# Reshaping an antibody interface with a helix-turn-helix regulator

The target was a helix-turn-helix transcriptional regulator from Fructobacillus: MISFKSKYSWSIEEICKNVGFSRQTFEAHWRNHKWFPKPYFKSGNLVLYRGTKIEEFVEKIEKHGGV

The starting binder was an antibody Fv: VH: QVQLKESGPGLVAPSQSLSITCTVSGFSLTDVFVNWVRQPPEKGLEWLGMIFDDGYTDYNSALKSRLSITKDNSKSQVFLKMNSLQTDDTARYYCAMIRKGTVDEYWGQGTLVTVSA VL: NIMMTQSPSSLAVSAGEKVTMSCKSSQSVNVLGLNVAELAWYQQKPGQSPKLLIYWASNRASGVPDRFTGSGSGTDFTLTINSVQTEDLAVYYCHQSYRSQTFGGGTKLEIK

This is the structural model for those sequences.
Amino acid sequence: MISFKSKYSWSIEEICKNVGFSRQTFEAHWRNHKWFPKPYFKSGNLVLYRGTKIEEFVEKIEKHGGV
Amino acid sequence: QVQLKESGPGLVAPSQSLSITCTVSGFSLTDVFVNWVRQPPEKGLEWLGMIFDDGYTDYNSALKSRLSITKDNSKSQVFLKMNSLQTDDTARYYCAMIRKGTVDEYWGQGTLVTVSA
Amino acid sequence: NIMMTQSPSSLAVSAGEKVTMSCKSSQSVNVLGLNVAELAWYQQKPGQSPKLLIYWASNRASGVPDRFTGSGSGTDFTLTINSVQTEDLAVYYCHQSYRSQTFGGGTKLEIK
Repeated sequence: MISFKSKYSWSIEEICKNVGFSRQTFEAHWRNHKWFPKPYFKSGNLVLYRGTKIEEFVEKIEKHGGV
Repeated sequence: QVQLKESGPGLVAPSQSLSITCTVSGFSLTDVFVNWVRQPPEKGLEWLGMIFDDGYTDYNSALKSRLSITKDNSKSQVFLKMNSLQTDDTARYYCAMIRKGTVDEYWGQGTLVTVSA
Repeated sequence: NIMMTQSPSSLAVSAGEKVTMSCKSSQSVNVLGLNVAELAWYQQKPGQSPKLLIYWASNRASGVPDRFTGSGSGTDFTLTINSVQTEDLAVYYCHQSYRSQTFGGGTKLEIK
């Protein structure tokens, strides 16, 4: 798993591949988590997230256990 | 009322292709994820793949080269295609949906596909 | 690929007895950074479609009686039926969706 800061822009597929979990796990547990960032870009089915914001999310859930 | 109904060919010859349609009522296909699962007679469940609300697909890696899952949102239909059928592909084929953002899950009754000469 | 191993493959008990069955995954199915496992239990009664009983290891699905209890984390999971009823005759499957999706081989429960 590489740092999400290594890239400016992350697709859902790239996030799942980097963490190593299924898209279903992402949809169930990350995407709608109260701390998960909103996409910075959304057009049709293309959804992109800011790498630094994902990294902030990961750091926060690791520190607080998602609560 | 939510219903899922699979419609398939019943009997298929070896080496031919399987096409099954899952018709979904009660939700828009843009609000759901749809799984395909099969069960050979007197055996366990095998996940085949799924299609997400946005059309992204994920497949069982052992079967991926033979599978295609597509959908038509306007017709509320999800399609399973499997190529190069053999007798061990004989099974009951289910579609099952999950409402996006929830754990609510609904199954069709399944359709039996027999692969025989 | 995460393998799911269930035990026992079958068992028979009298109504009112407590039943425990095991599911073991070849890798952890705990979600990164969260205290939750992508582990479910399904019930399939004879001639019926599978029905979700337990999701995220320990949460009962809507309408599932409280006699059904799921527990465990990581790689080791248990389904318990505290007082078996005659209508609980079924095959029980565990299922992971953390990486791809995999069903266990099933545990067949019979009522004497």

The site centered on target residues G20 to W30. VH gathered around target R23, Q24 and E27, while VL CDR3 met target G20, F21, S22 and T25. VL CDR1 covered target H29 and reached M1 and I61.

All structures and binding effects described here were computed, not measured. Numbering is sequential along each chain. Each trial began from the best design so far, and its substitutions were carried forward only where stated.

## Trial 1: VH positions 52 and 56

In VH, F to Y at position 52 and Y to F at position 56 left predicted affinity about the same. VH Y52 gave up contact with target E27 but hydrogen-bonded to the backbone of target Q24. VH F56 stayed against target R23 and also reached E13. These gains and losses may have balanced.

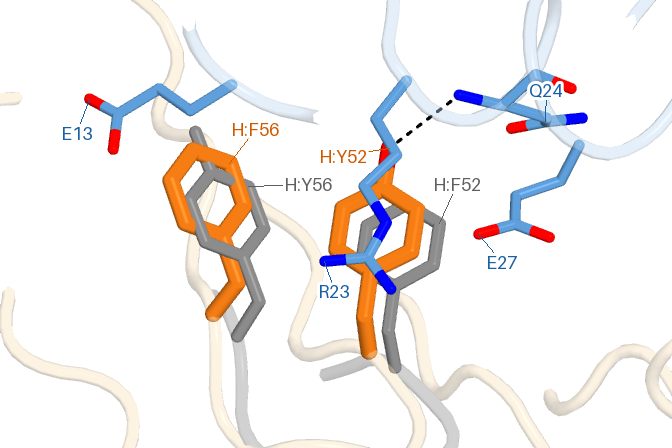
VH F52 to Y and Y56 to F beside target E13, R23, Q24 and E27, with old side chains gray, new ones orange and target residues blue. Here and below, any dashes link polar atoms that lie close in one sampled model; the text follows the consensus of the predictions, so the two can differ.

## Trial 2: VL positions 33 and 38

Combining G to Y at position 33 with E to I at position 38 in VL was computed to be strongly unfavorable. VL G33 had grazed target I61, G65 and G66, while VL E38 had touched target T25 and hydrogen-bonded to H29. The variant could not be placed reliably on the target, so no new contacts could explain the result.

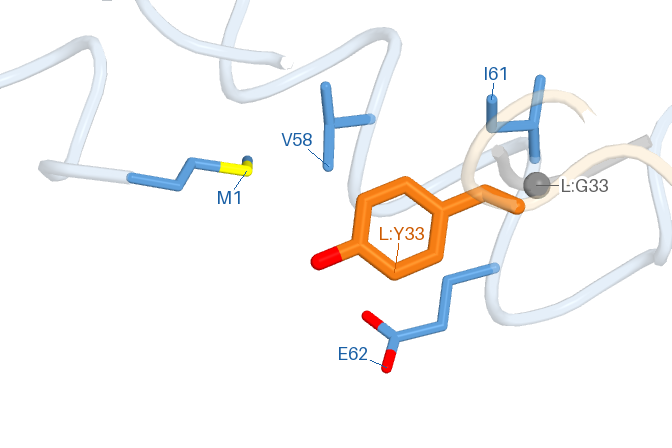
VL G33 to Y, with target M1, V58, I61 and E62.

## Trial 3: VL position 32

With L to Y at position 32 of VL, predicted affinity increased, giving a new best design so far. Tyrosine kept leucine's contacts with target M1, V19 and W30, and added a hydrogen bond to target E62 and a backbone hydrogen bond to W30. VL L34 also reached target H33. An aromatic ring with a polar tip probably suited this hydrophobic patch bordered by an acid.

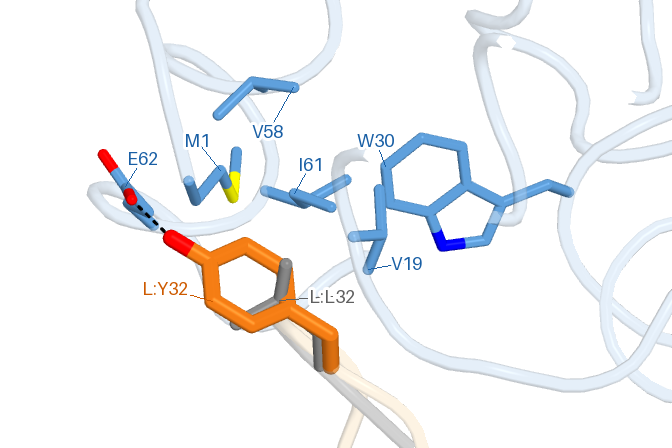
VL L32 to Y among target M1, V19, W30, V58, I61 and E62.

## Trial 4: VH position 56 and VL position 38

Y to F at position 56 of VH, together with E to W at position 38 of VL, sharply decreased predicted affinity. VH F56 remained against target R23. VL W38 met target Q24, A28 and H29, but lacked glutamate's T25 contact and hydrogen bond to H29. VH D53 also lost its salt bridge to target R23. Since VH F56 had been tolerated in trial 1, the bulky tryptophan was the likelier cause, though it was not tested alone.

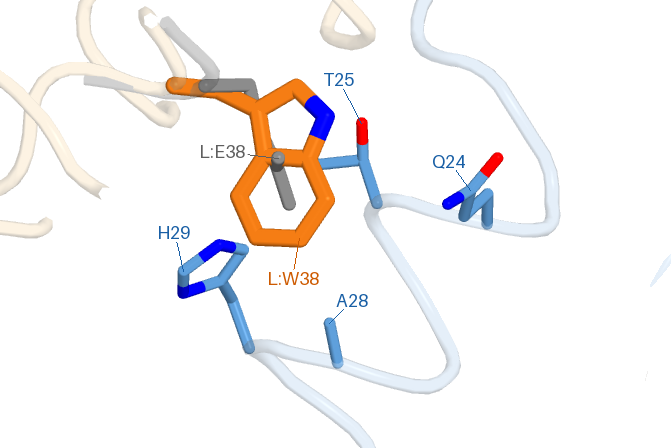
VL E38 to W near target Q24, T25, A28 and H29.

## Trial 5: VL position 98

The substitution Y to L at position 98 of VL was computed to be unfavorable. Leucine preserved the contact with target F21 and the backbone hydrogen bonds to target S22 and T25, but no longer rested against T25. VH F52 also lost target E27. New contacts from VH M50 to target Q24 and VL V31 to target F21 apparently did not compensate.

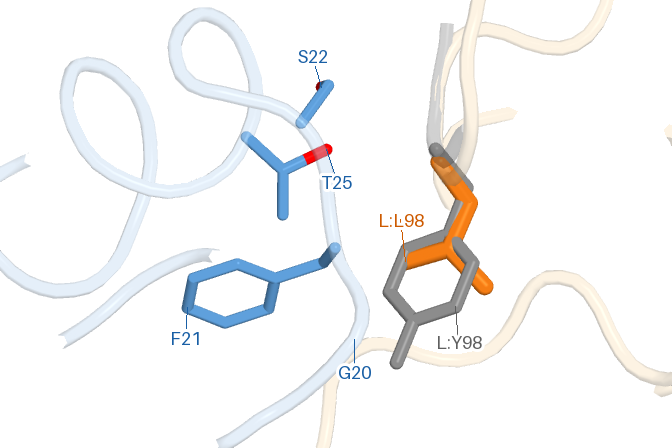
VL Y98 to L beside target G20, F21, S22 and T25.

## Trial 6: VL position 35

N to L at position 35 of VL was computed to be roughly neutral. Asparagine had only brushed target G65, whereas leucine lay against it. Glycine offers little surface to bury, which may explain why the closer fit mattered so little.

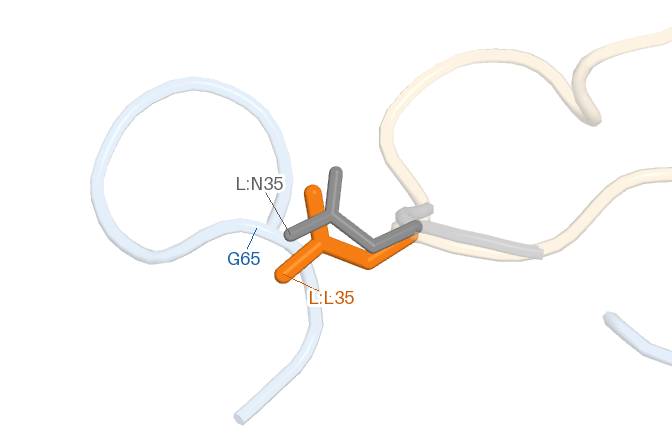
VL N35 to L next to target G65.

## Trial 7: VL positions 34, 97 and 98

VL received L to G at position 34, S to T at position 97 and Y to F at position 98, and predicted affinity decreased greatly. Glycine lost leucine's contacts with target H29, H33 and I61. VL T97 and F98 kept their backbone hydrogen bonds, with the former gaining target Q24 and the latter losing its packing against target T25. VL Y32 and R99 also shed contacts. Lost packing plausibly contributed, but the individual effects could not be separated here.

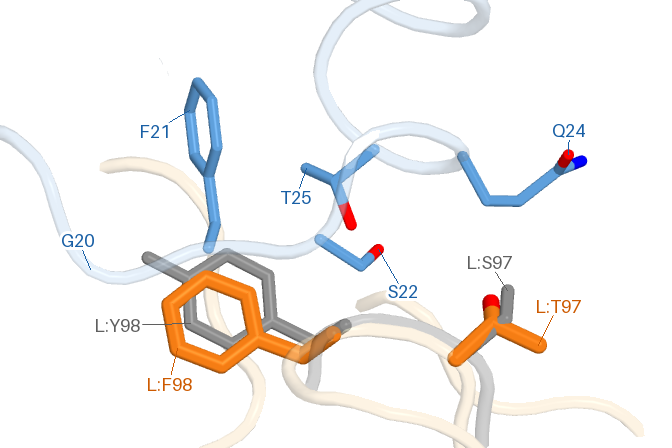
VL Y98 to F and S97 to T, with target G20, F21, S22, Q24 and T25.

## Trial 8: VH position 54 and VL position 36

Pairing D to P at position 54 of VH with V to G at position 36 of VL was computed to be highly unfavorable. Proline still touched target N45 but lost the backbone hydrogen bond to it, and the salt bridges from VH D53 and D54 to target R23 disappeared. VL G36 lost valine's contact with target H29. These losses seemingly outweighed a new salt bridge between VH K100 and target E27.

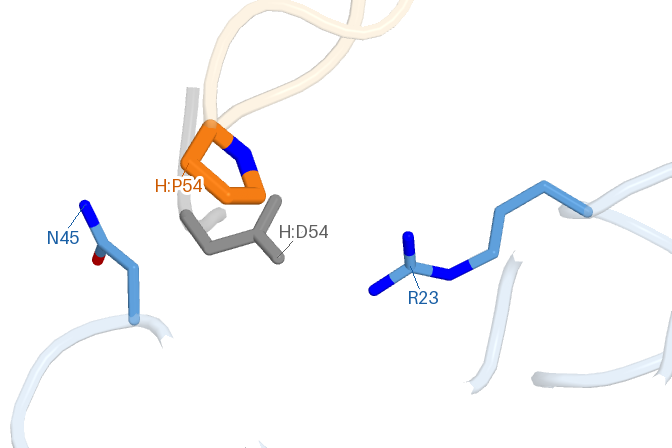
VH D54 to P near target R23 and N45.

## Trial 9: VL position 98

On its own, Y to F at position 98 of VL produced a large decrease in predicted affinity. Removing the hydroxyl spared the backbone hydrogen bonds but cost the packing against target T25. Farther away, VH D53 lost its salt bridge to target R23, and VL Y32 lost its contact with target V19 and backbone hydrogen bond to W30. The binder may have shifted, since local contacts did not explain why phenylalanine fared worse than leucine.

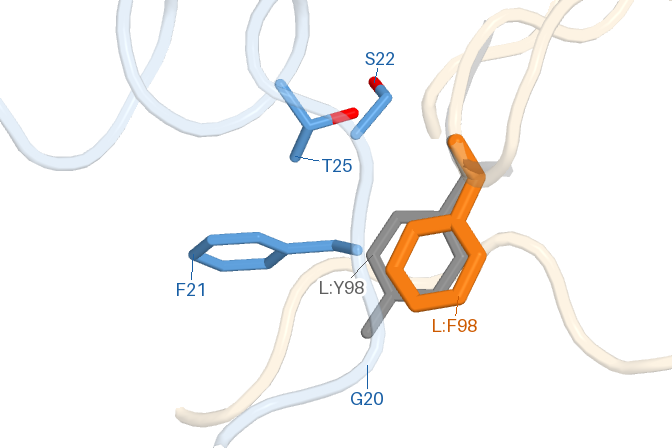
VL Y98 to F beside target G20, F21, S22 and T25.

## Trial 10: VL position 36

After V to S at position 36 of VL, predicted affinity was essentially unchanged. A hydrogen bond to target H29 replaced valine's nonpolar contact with it. Histidine can take part in either kind of interaction, so the trade was probably about even.

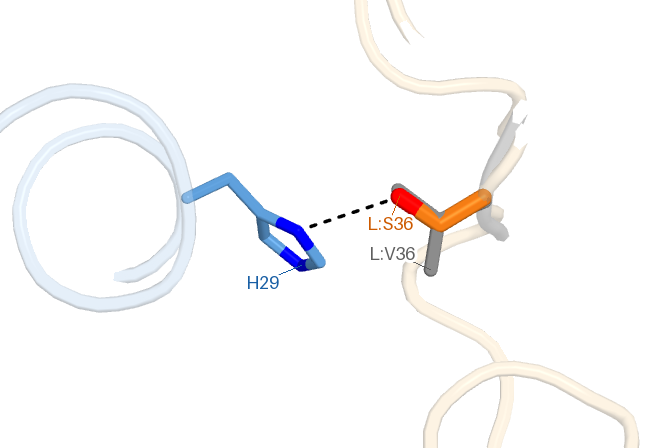
VL V36 to S next to target H29.

## Trial 11: VH position 33 and VL position 33

F to Y at position 33 of VH and G to A at position 33 of VL together decreased predicted affinity. Where glycine had made only glancing contact, VL A33 settled against target I61 and E62 and formed a backbone hydrogen bond with G66. However, VH Y33 scarcely reached target E27, which phenylalanine had lain against. VH F52 lost that glutamate too, and VH D53 lost its salt bridge to target R23. Losses in VH may have masked a gain in VL.

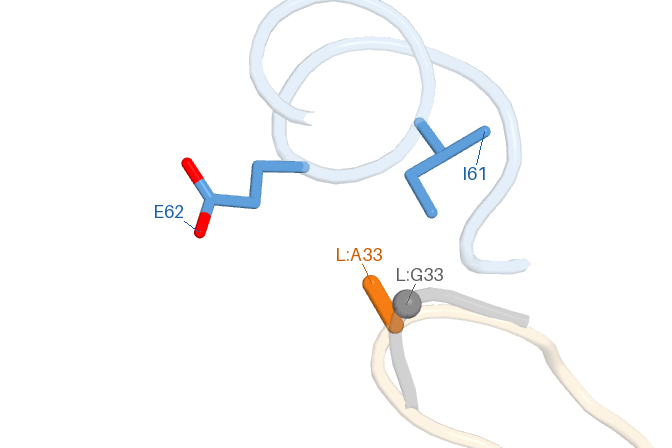
VL G33 to A, with target I61 and E62.

## Trial 12: VL positions 33, 35 and 98

In VL, G to P at position 33, N to L at position 35 and Y to L at position 98 were jointly computed to be favorable, and all entered the best design so far. Unlike glycine, proline nestled against target W30, V58 and I61. VL L35 lay along target G65 and G66, making a main-chain hydrogen bond with G66. VL L98 made the same contacts as in trial 5.

Separately, VL L35 had been neutral and VL L98 unfavorable. The gain therefore probably involved proline, whose rigid, nonpolar ring could both cover the hydrophobic patch and position its neighbors.

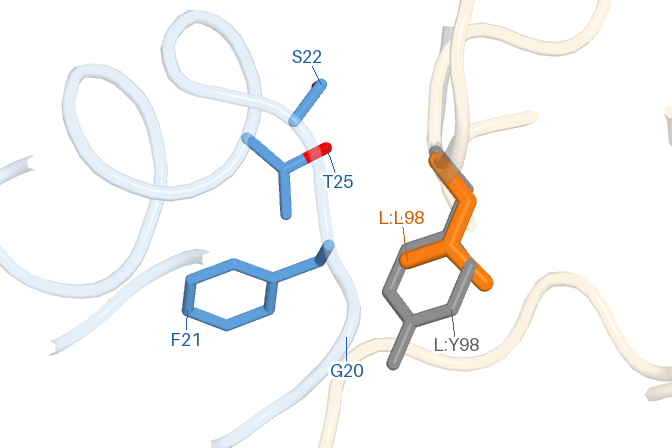
VL Y98 to L near target G20, F21, S22 and T25.

## Trial 13: VL positions 37 and 56

A to S at position 37 and W to N at position 56, both in VL, increased predicted affinity and were carried forward. VL position 37 had no persistent target contact before or after. Tryptophan had leaned on target H29 and hydrogen-bonded to it, whereas asparagine hardly reached it. Meanwhile, VL E38 exchanged its packing against target T25 and H29 for a hydrogen bond to T25. Removing bulk may have let the glutamate reorient, but neither substitution was tested alone.

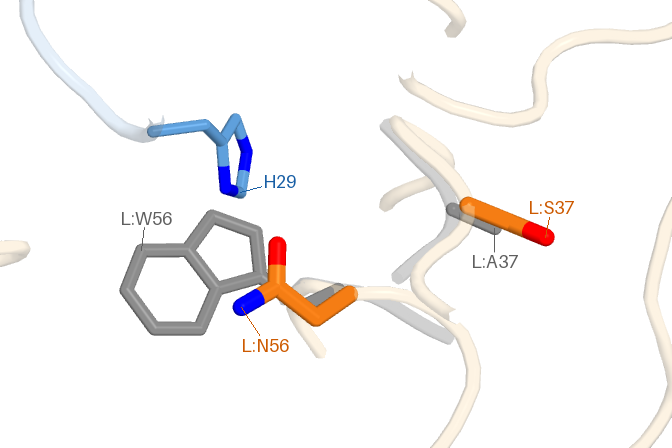
VL W56 to N and A37 to S, with target H29.

## Trial 14: VL position 33

The substitution P to G at position 33 of VL was computed to be unfavorable. Proline's close fit against target W30, V58 and I61 gave way to faint contacts, VL Y32 rearranged, and VL L35 lost its main-chain hydrogen bond with target G66. This isolated proline's contribution and supported the idea that it both supplied packing and shaped the loop.

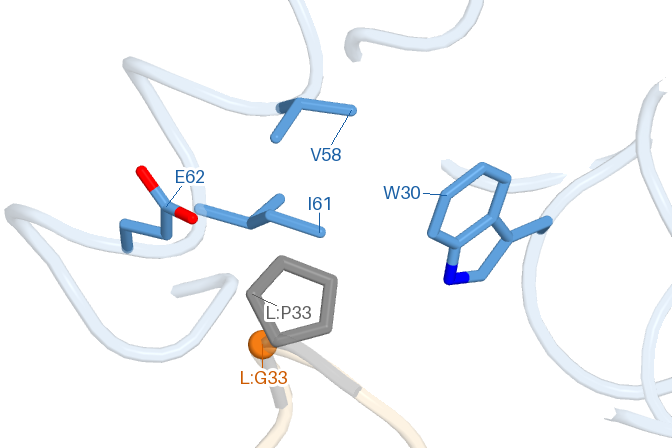
VL P33 to G among target W30, V58, I61 and E62.

## Trial 15: VH position 54

With D to Y at position 54 of VH, predicted affinity decreased steeply. Tyrosine offered target R23 a hydrogen bond in place of a salt bridge and lost the backbone hydrogen bond to target N45. The neighboring salt bridge from VH D53 also vanished. Together with trial 8, this suggested that the arginine was best matched by negative charge.

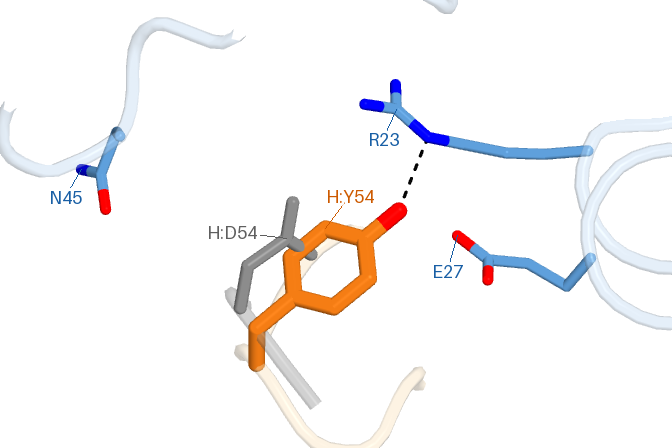
VH D54 to Y near target R23, E27 and N45.

## What this target wants from a binder

The best design overall came from trial 13: VH: QVQLKESGPGLVAPSQSLSITCTVSGFSLTDVFVNWVRQPPEKGLEWLGMIFDDGYTDYNSALKSRLSITKDNSKSQVFLKMNSLQTDDTARYYCAMIRKGTVDEYWGQGTLVTVSA VL: NIMMTQSPSSLAVSAGEKVTMSCKSSQSVNVYPLLVSELAWYQQKPGQSPKLLIYNASNRASGVPDRFTGSGSGTDFTLTINSVQTEDLAVYYCHQSLRSQTFGGGTKLEIK

Its predicted affinity was far above that of the start, and its interface was modelled with confidence. VH was unchanged, while VL had acquired Y32, P33, L35, S37, N56 and L98.

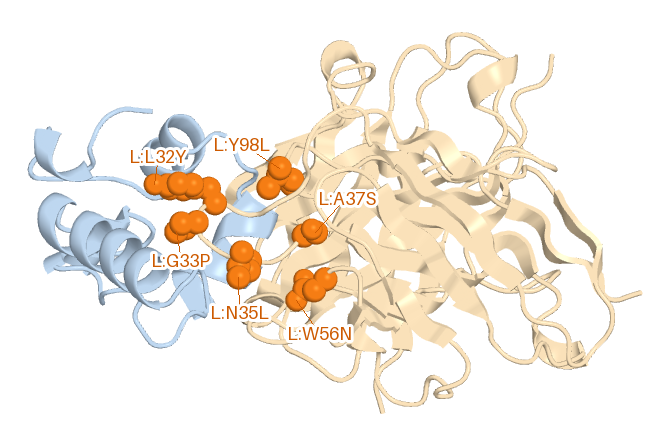
The final complex, with the target pale blue, the binder pale orange and side chains that differ from the start as orange spheres.

The predictions favor acidic VH D53 and D54 facing target R23, flanked by aromatic residues at VH positions 52 and 56. For the hydrophobic surface around target W30, V58 and I61, they favor VL Y32, which also hydrogen-bonded to target E62, followed by rigid P33 and nonpolar L34. Near target T25 and H29, they favor hydrogen bonding from VL E38, with VL S37 and N56 as a pair, and accept valine or serine at VL position 36.

VL positions 97 and 98 held target S22 through their backbone, yet the side chain still mattered. Tyrosine was preferred at VL position 98 in single substitutions, and leucine advanced only alongside VL P33 and L35.

The predictions argue against replacing VH D54, returning VL P33 to glycine or placing phenylalanine at VL position 98. On the weaker evidence of combined substitutions, they also discourage hydrophobic replacements for VL E38 and glycine at VL positions 34 and 36.